# Nanobody substitutions against a periplasmic heavy metal sensor

The target is a periplasmic heavy metal sensor from Prevotellaceae.

Target sequence: MKKSLLTLLFAFAAISMVAHPPHKFDPEQFQAELEKFITAEVSLSQAESAAFFPVYRELRKKQRNIFKQIKHYKHVNPTDNKAAAEAIKQQDKLELEMKELLKDYHNKFMTLLPATTVFQILKAEDKFHRQLFKGKK

Starting nanobody, numbered sequentially along the chain: QLQLVESGGGLVQAGGSLRLSCTASGRANSMGWFRQGPGKEREFVALILVSFGDTYYADSVKGRFTISRDNAKNTLYLQMNSLKSEDTAVYYCAAIRKFQALRETVFYWGKGTRVTVSS

Backbone model:
């Protein structure tokens, strides 16, 4: 019952953000909603949440920074072969950095929580993003 | 059973410094400090991952507090500088231990040490 109520509130907030986005997107509010969703979906204890989310937030911050750089190269429009090749090379380098970052943090998560719990967190994260995508209709 | 013994709390003037210590009776995968102010929920302060050495801080203490660990003594420290009245709380040492069964992660808490920051 308590878990179902929290899940419903998360889903409602996520749908509201996607269906009627605010004039100003708030990354901190988005992160808070994501953390609440993961906590409810995985049934993390208060102690587990307190230990996990500080590490998770640092990963999310680093991911956003790499993603921002990837998006930059997505919008360049090079007109010569050298510039195009360099843009492709930098994009590939950034994508490799993202995969290495995730691998490193997944290992750190598994020192804090059982691997099965970490796996459930990753599935909850994916589910949260899928629910936001569906709400774009 | 992992035992955690905190020390170093006390009364200090705003702007002052304190160092908290926590000695653990055994191994932990990570260790950290949490605090509970009057009428408030227990909140995260700082964490260290033992094998990686990484440190993490709450935004409210970043730049003022430093977590560290002496591996040989199995002792955790929290150096608290530029203390503010809002840092007044009972500070708890916490340890996370992962057992070989892979399905168990156990949290251990100390009894806490009181820090009072007077204005």
């Amino acid at each position: 019952m308590k878990k179902s109520l929290l899940t419903l509130l998360f889903a409602f907030a996520a749908i509201s953000m996607v269906a009627h986005p605010p004039h100003k997107f708030d990354p901190e509010q988005f992160q808070a909603e994501l953390e609440k969703f993961i906590t409810a979906e995985v049934s993390l204890s208060q102690a587990e949440s307190a230990a996990f989310f500080p590490v998770y937030r640092e990963l999310r911050k680093k991911q956003r920074n790499i993603f921002k750089q990837i998006k930059h190269y997505k919008h360049v429009n090079p007109t010569d072969n050298k510039a195009a090749a360099e843009a492709i090379k930098q994009q590939d380098k950034l994508e490799l950095e993202m995969k290495e970052l995730l691998k490193d943090y997944h290992n750190k998560f598994m020192t804090l929580l059982p691997a099965t719990t970490v796996f459930q967190i990753l599935k909850a994260e994916d589910k949260f993003h899928r629910q936001l995508f569906k709400g774009k209709k | 059973q992992l035992q955690l013994v905190e020390s170093g709390g006390g009364l200090v003037q705003a702007g002052g410094s304190l160092r908290l210590s926590c000695t653990a009776s055994g191994r932990a995968n990570s260790m950290g400090w949490f605090r509970q102010g009057p009428g408030k929920e227990r909140e995260f302060v700082a964490l260290i991952l033992v094998s990686f050495g990484d440190t993490y801080y709450a935004d409210s203490v970043k730049g003022r507090f430093t977590i560290s660990r002496d591996n040989a003594k199995n002792t955790l420290y929290l150096q608290m500088n530029s203390l503010k009245s809002e840092d007044t709380a009972v500070y708890y040492c916490a340890a996370i231990r992962k057992f070989q069964a892979l399905r168990e992660t156990v949290f251990y808490w100390g009894k806490g040490t009181r820090v009072t920051v007077s204005s």

All structures and binding outcomes described here are computed rather than measured.

## D54W

The binder's D54, in CDR2, forms a salt bridge with target K108. Can tryptophan take its place?

Prediction: The mutant ranks far lower than the starting nanobody, which remains the working design. No reliable bound structure emerges, and either the lost charge or the added bulk could be responsible.

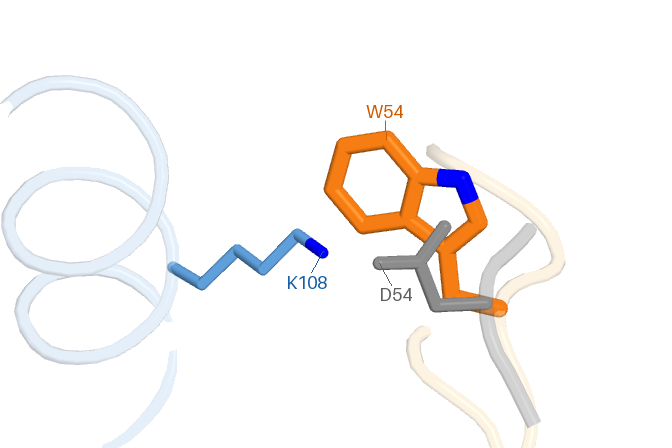
D54W beside target K108, with the old side chain in gray, the new one in orange and the target in blue. Each close-up shows one of several predicted models, with close polar atoms joined by dashes; only those that persist from model to model count as bonds in the text.

## E104R

In CDR3, the binder's E104 only grazes target P114. What happens when arginine reverses its charge?

Prediction: E104R is expected to enhance affinity and joins the working design. R104 lightly contacts target E48 and P114, and having a positive charge near E48 is plausibly the benefit. Elsewhere, binder D54, K98 and Q100 gain packing against target K108, L112 and P114, respectively.

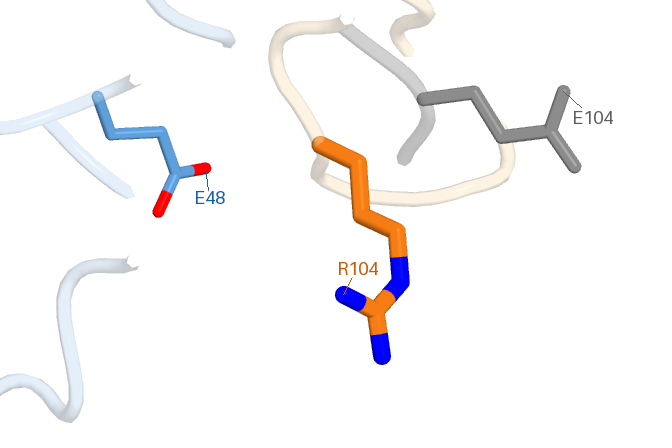
E104R near target E48, with the old binder laid onto the new pose.

## F99K

The binder's F99, also in CDR3, brushes target P114. Does it matter if this ring becomes a lysine?

Prediction: The substitution is predicted to be harmless, but it brings no gain and is not kept. K99 makes no lasting target contact, and binder K98 loses its packing on target L112. Neither the ring nor that packing appears essential.

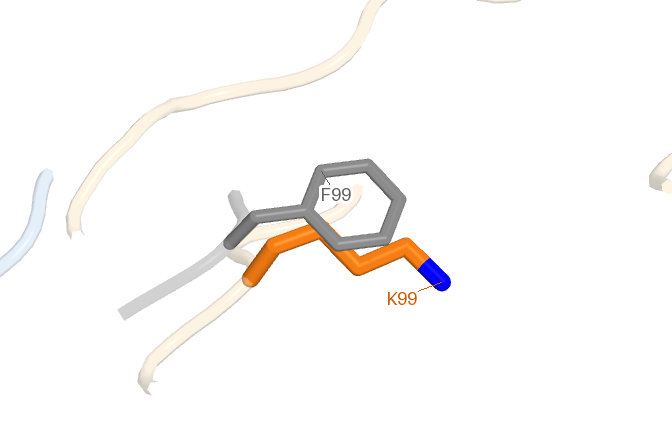
F99K, with no target residue close enough to be drawn.

## D54S

Binder D54 now rests against target K108 as well as pairing with its charge. How does a small, neutral serine fare?

Prediction: The mutant ranks about level with the working design, so D54 stays. S54 keeps only a light touch on K108. Binder K98 and Q100 lose some packing, while F107 gains contact with target E48. The salt bridge seems dispensable, which points to bulk as tryptophan's problem.

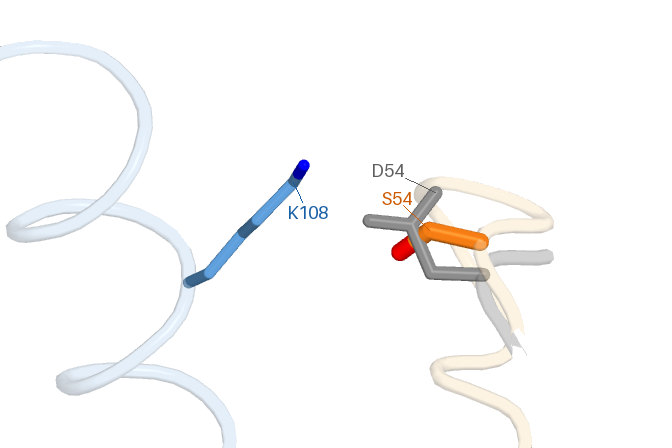
D54S beside target K108.

## R103S

From CDR3, the binder's R103 hydrogen bonds to target T116 and Q120. What does shortening it to serine do?

Prediction: Affinity is expected to stay about the same, and R103 is retained. S103 just skims target P114 and T116, and binder K98 again slips off target L112. The arginine's hydrogen bonds may be worth little because water can satisfy the same groups.

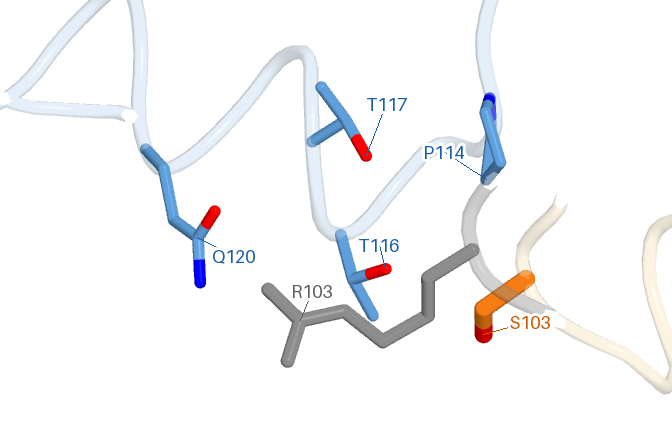
R103S with target P114, T116, T117 and Q120.

## F52Q

The binder's F52, in CDR2, lies against N107, K108 and T111 on a target helix. Can polar glutamine stand in?

Prediction: F52Q is neither superior nor inferior by the score, and F52 stays. Q52 only grazes target K108 and T111. Binder D54, K98 and Q100 lose packing, while R103 gains some on target T116. This fairly polar patch apparently has no strict need for an aromatic partner.

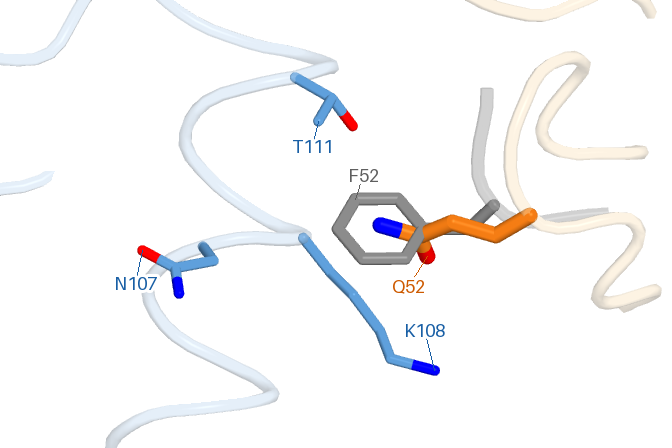
F52Q with target N107, K108 and T111.

## Y56E

At the edge of CDR2, the binder's Y56 sits against target helix residues P54, V55 and E58. How does glutamate do here?

Prediction: Y56E is expected to reduce affinity sharply and is set aside. The mutant cannot be placed on the target with confidence. A likely explanation is that glutamate removes the ring covering P54 and V55 while bringing a negative charge close to E58.

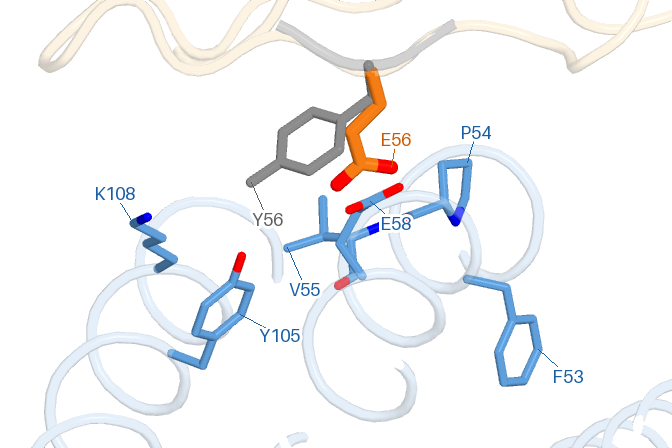
Y56E laid onto the earlier design's pose, with target F53, P54, V55, E58, Y105 and K108.

## T105G

The binder's T105, in CDR3, hydrogen bonds to the backbone of target L112. What if glycine removes the side chain?

Prediction: The substitution is expected to hurt, so T105 remains. G105 has only a faint contact with target P114. Binder K98 loses its packing on target L112, L113 and P114, although F107 gains some on target E48. Losing the hydrogen bond and adding flexibility probably loosens CDR3.

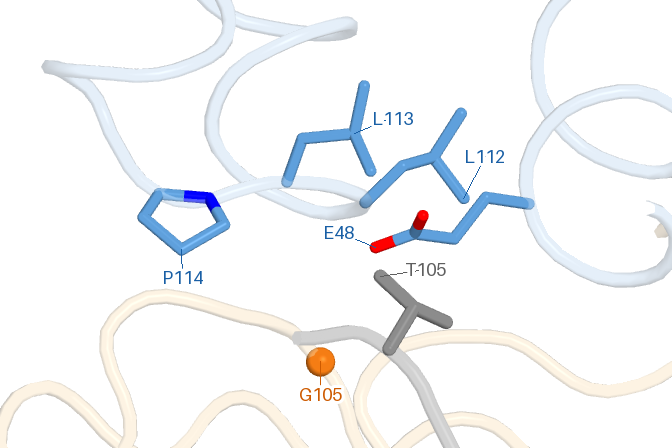
T105G with target E48, L112, L113 and P114.

## S30A

In CDR1, the binder's S30 is just within reach of target L112. What comes of trading it for alanine, which lacks the hydroxyl?

Prediction: The mutant ranks higher and becomes the working design. A30 still touches L112 only lightly, and binder R103 loses its hydrogen bond to target T116, so the contacts do not explain the gain. A small nonpolar group may simply suit the neighboring leucine better.

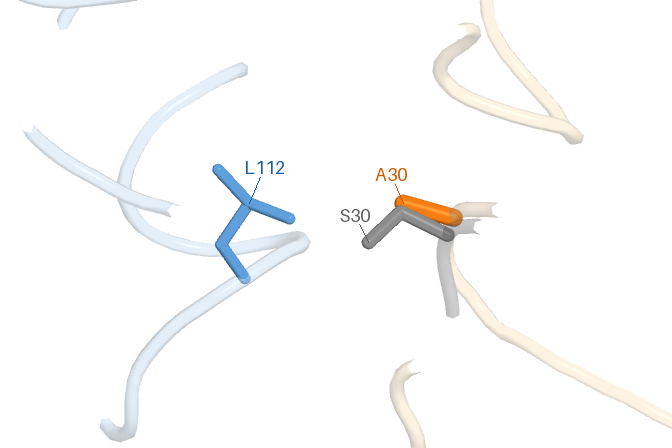
S30A beside target L112.

## Y56L

In the current working design, binder Y56 leans on target V55 and E58. Is leucine, hydrophobic but not aromatic, an adequate replacement?

Prediction: Y56L is far inferior by the score and is dropped. L56 still meets V55 and E58, but binder K98 and Q100 lose their packing on target P114. Taken with Y56E, this suggests that the site depends on tyrosine's ring, reach or hydroxyl, beyond hydrophobicity alone.

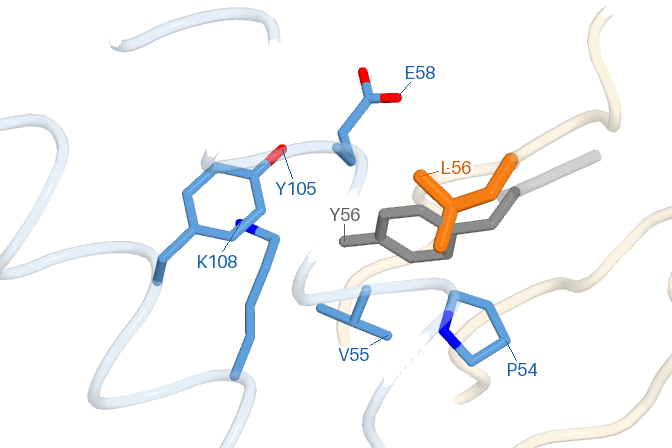
Y56L with target P54, V55, E58, Y105 and K108.

## A30D

Binder A30 makes slight contact with target L112. How does the position respond to aspartate?

Prediction: A30D is predicted to be very harmful, and alanine stays. There is no dependable model of the complex to inspect. Aspartate would presumably have to shed water next to the leucine, which is costly for a charged group.

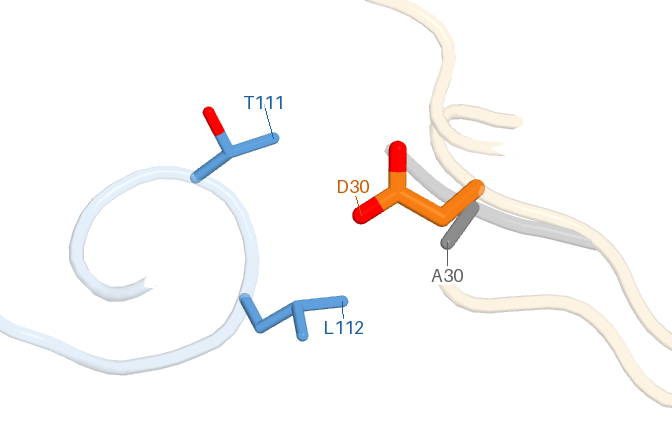
A30D laid onto the earlier design's pose, with target T111 and L112.

## V106Y

The binder's V106 lies in CDR3 without any consistent target contact. Does a larger tyrosine change that?

Prediction: The ranking hardly moves, and V106 is kept. Y106 also finds no stable partner, so the position probably faces away from the interface. A salt bridge from binder K62 to target E58 disappears at no evident cost.

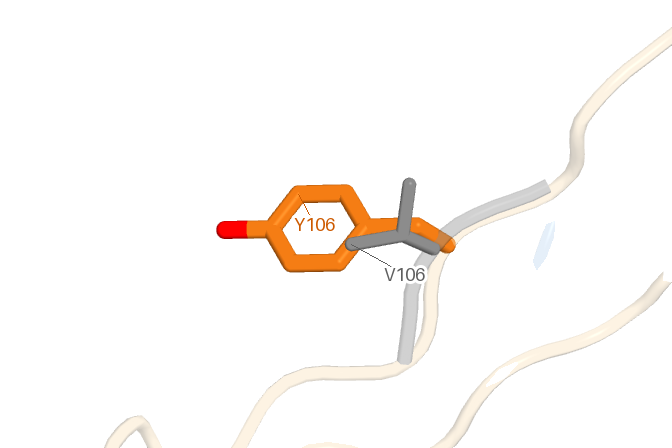
V106Y, with no target residue near enough to show.

## A30F

The methyl group of binder A30 only brushes target L112. What about phenylalanine, with its much larger nonpolar surface?

Prediction: This mutant ranks far lower and is not carried forward. F30 does press against target A51 and L112, and binder L47 picks up target P54. However, binder D54 loses packing on target K108, as do K98 and Q100 on target P114. The ring may be shifting the nanobody out of its preferred fit.

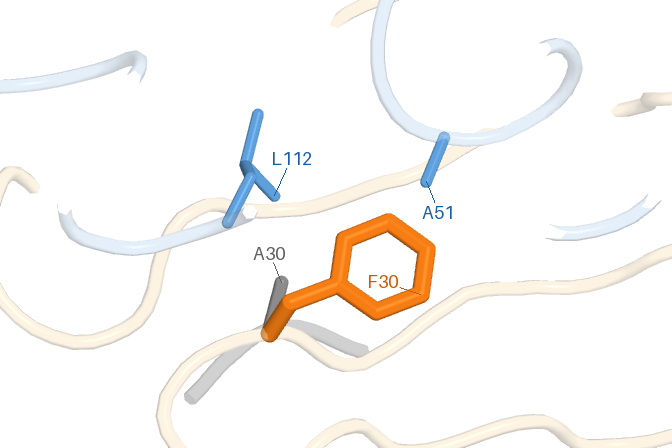
A30F with target A51 and L112.

## D54Y

Binder D54 still has both its packing and its salt bridge with target K108. Can tyrosine serve as the lysine's partner?

Prediction: D54Y is expected to reduce affinity greatly, leaving the working design unchanged. Y54 lies against K108 without the salt bridge, while binder F52 loses packing on target N107 and binder Q100 on target P114. Since serine is tolerated and both aromatics are not, size is the likelier cause than charge.

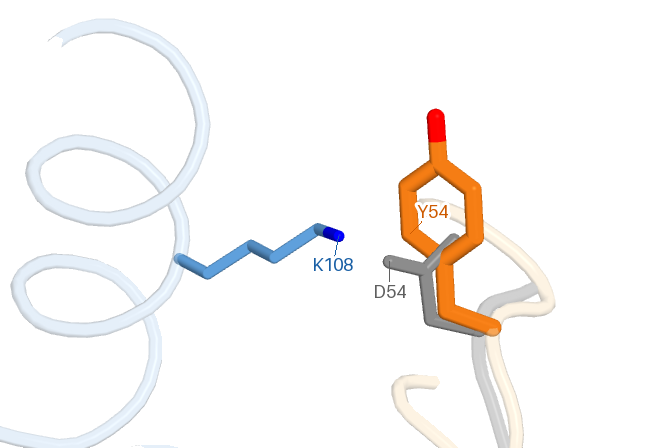
D54Y beside target K108.

## F107L

Near the end of CDR3, the binder's F107 rests on target helix residues A47 and A51. How does the smaller leucine compare?

Prediction: F107L is predicted to be helpful and is adopted. L107 keeps only the packing on A47. Elsewhere, binder N29 gains a hydrogen bond to the backbone of target T111, and binder R103 and T105 settle against target P114 and L113, respectively. A less bulky side chain may let the loops seat more closely.

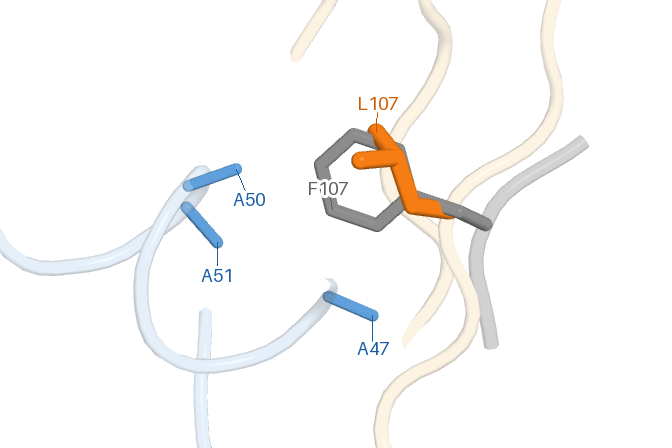
F107L with target A47, A50 and A51.

## S30A/E104R/F107L

The highest-ranked design in the series carries S30A/E104R/F107L. It is far superior to the starting nanobody by the score, and its interface is predicted with confidence.

Final sequence: QLQLVESGGGLVQAGGSLRLSCTASGRANAMGWFRQGPGKEREFVALILVSFGDTYYADSVKGRFTISRDNAKNTLYLQMNSLKSEDTAVYYCAAIRKFQALRRTVLYWGKGTRVTVSS

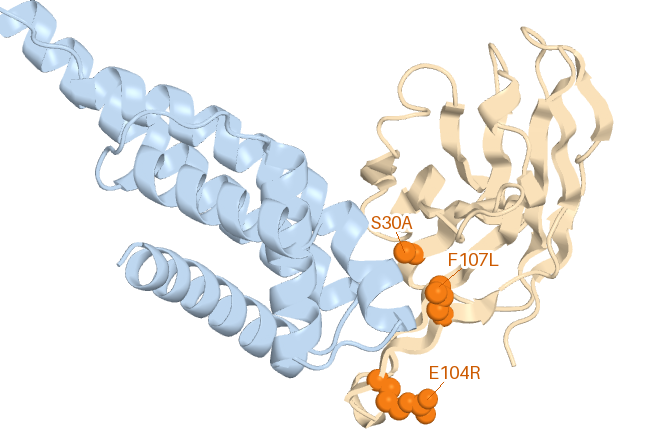
The whole final complex, with the target in pale blue, the binder in pale orange and the S30A/E104R/F107L side chains as orange spheres.

## What this target wants from a binder

The predictions favor a binder that holds both the target helix running from A47 to K61 and the stretch from N107 to P114. On the helix, binder Y56 is the most sensitive position tested: tyrosine is strongly preferred over leucine or glutamate against target V55 and E58. Leucine is favored over phenylalanine at binder position 107, beside target A47, and arginine over glutamate at 104, near target E48.

On the second stretch, the predictions favor threonine at binder position 105, bonded to the backbone of target L112, and a small nonpolar alanine at 30. Binder position 54, facing target K108, does best with a compact side chain such as aspartate or serine. Binder N29 and K98 add hydrogen bonds to the target backbone, and F34, F44, L49 and I96 supply packing, although none of these is tested by substitution.

Binder positions 52, 99, 103 and 106 each tolerate the replacement tried. The changes to avoid, by these predictions, are large aromatics at 30 or 54, a negative charge at 30, glycine at 105 and loss of the tyrosine at 56.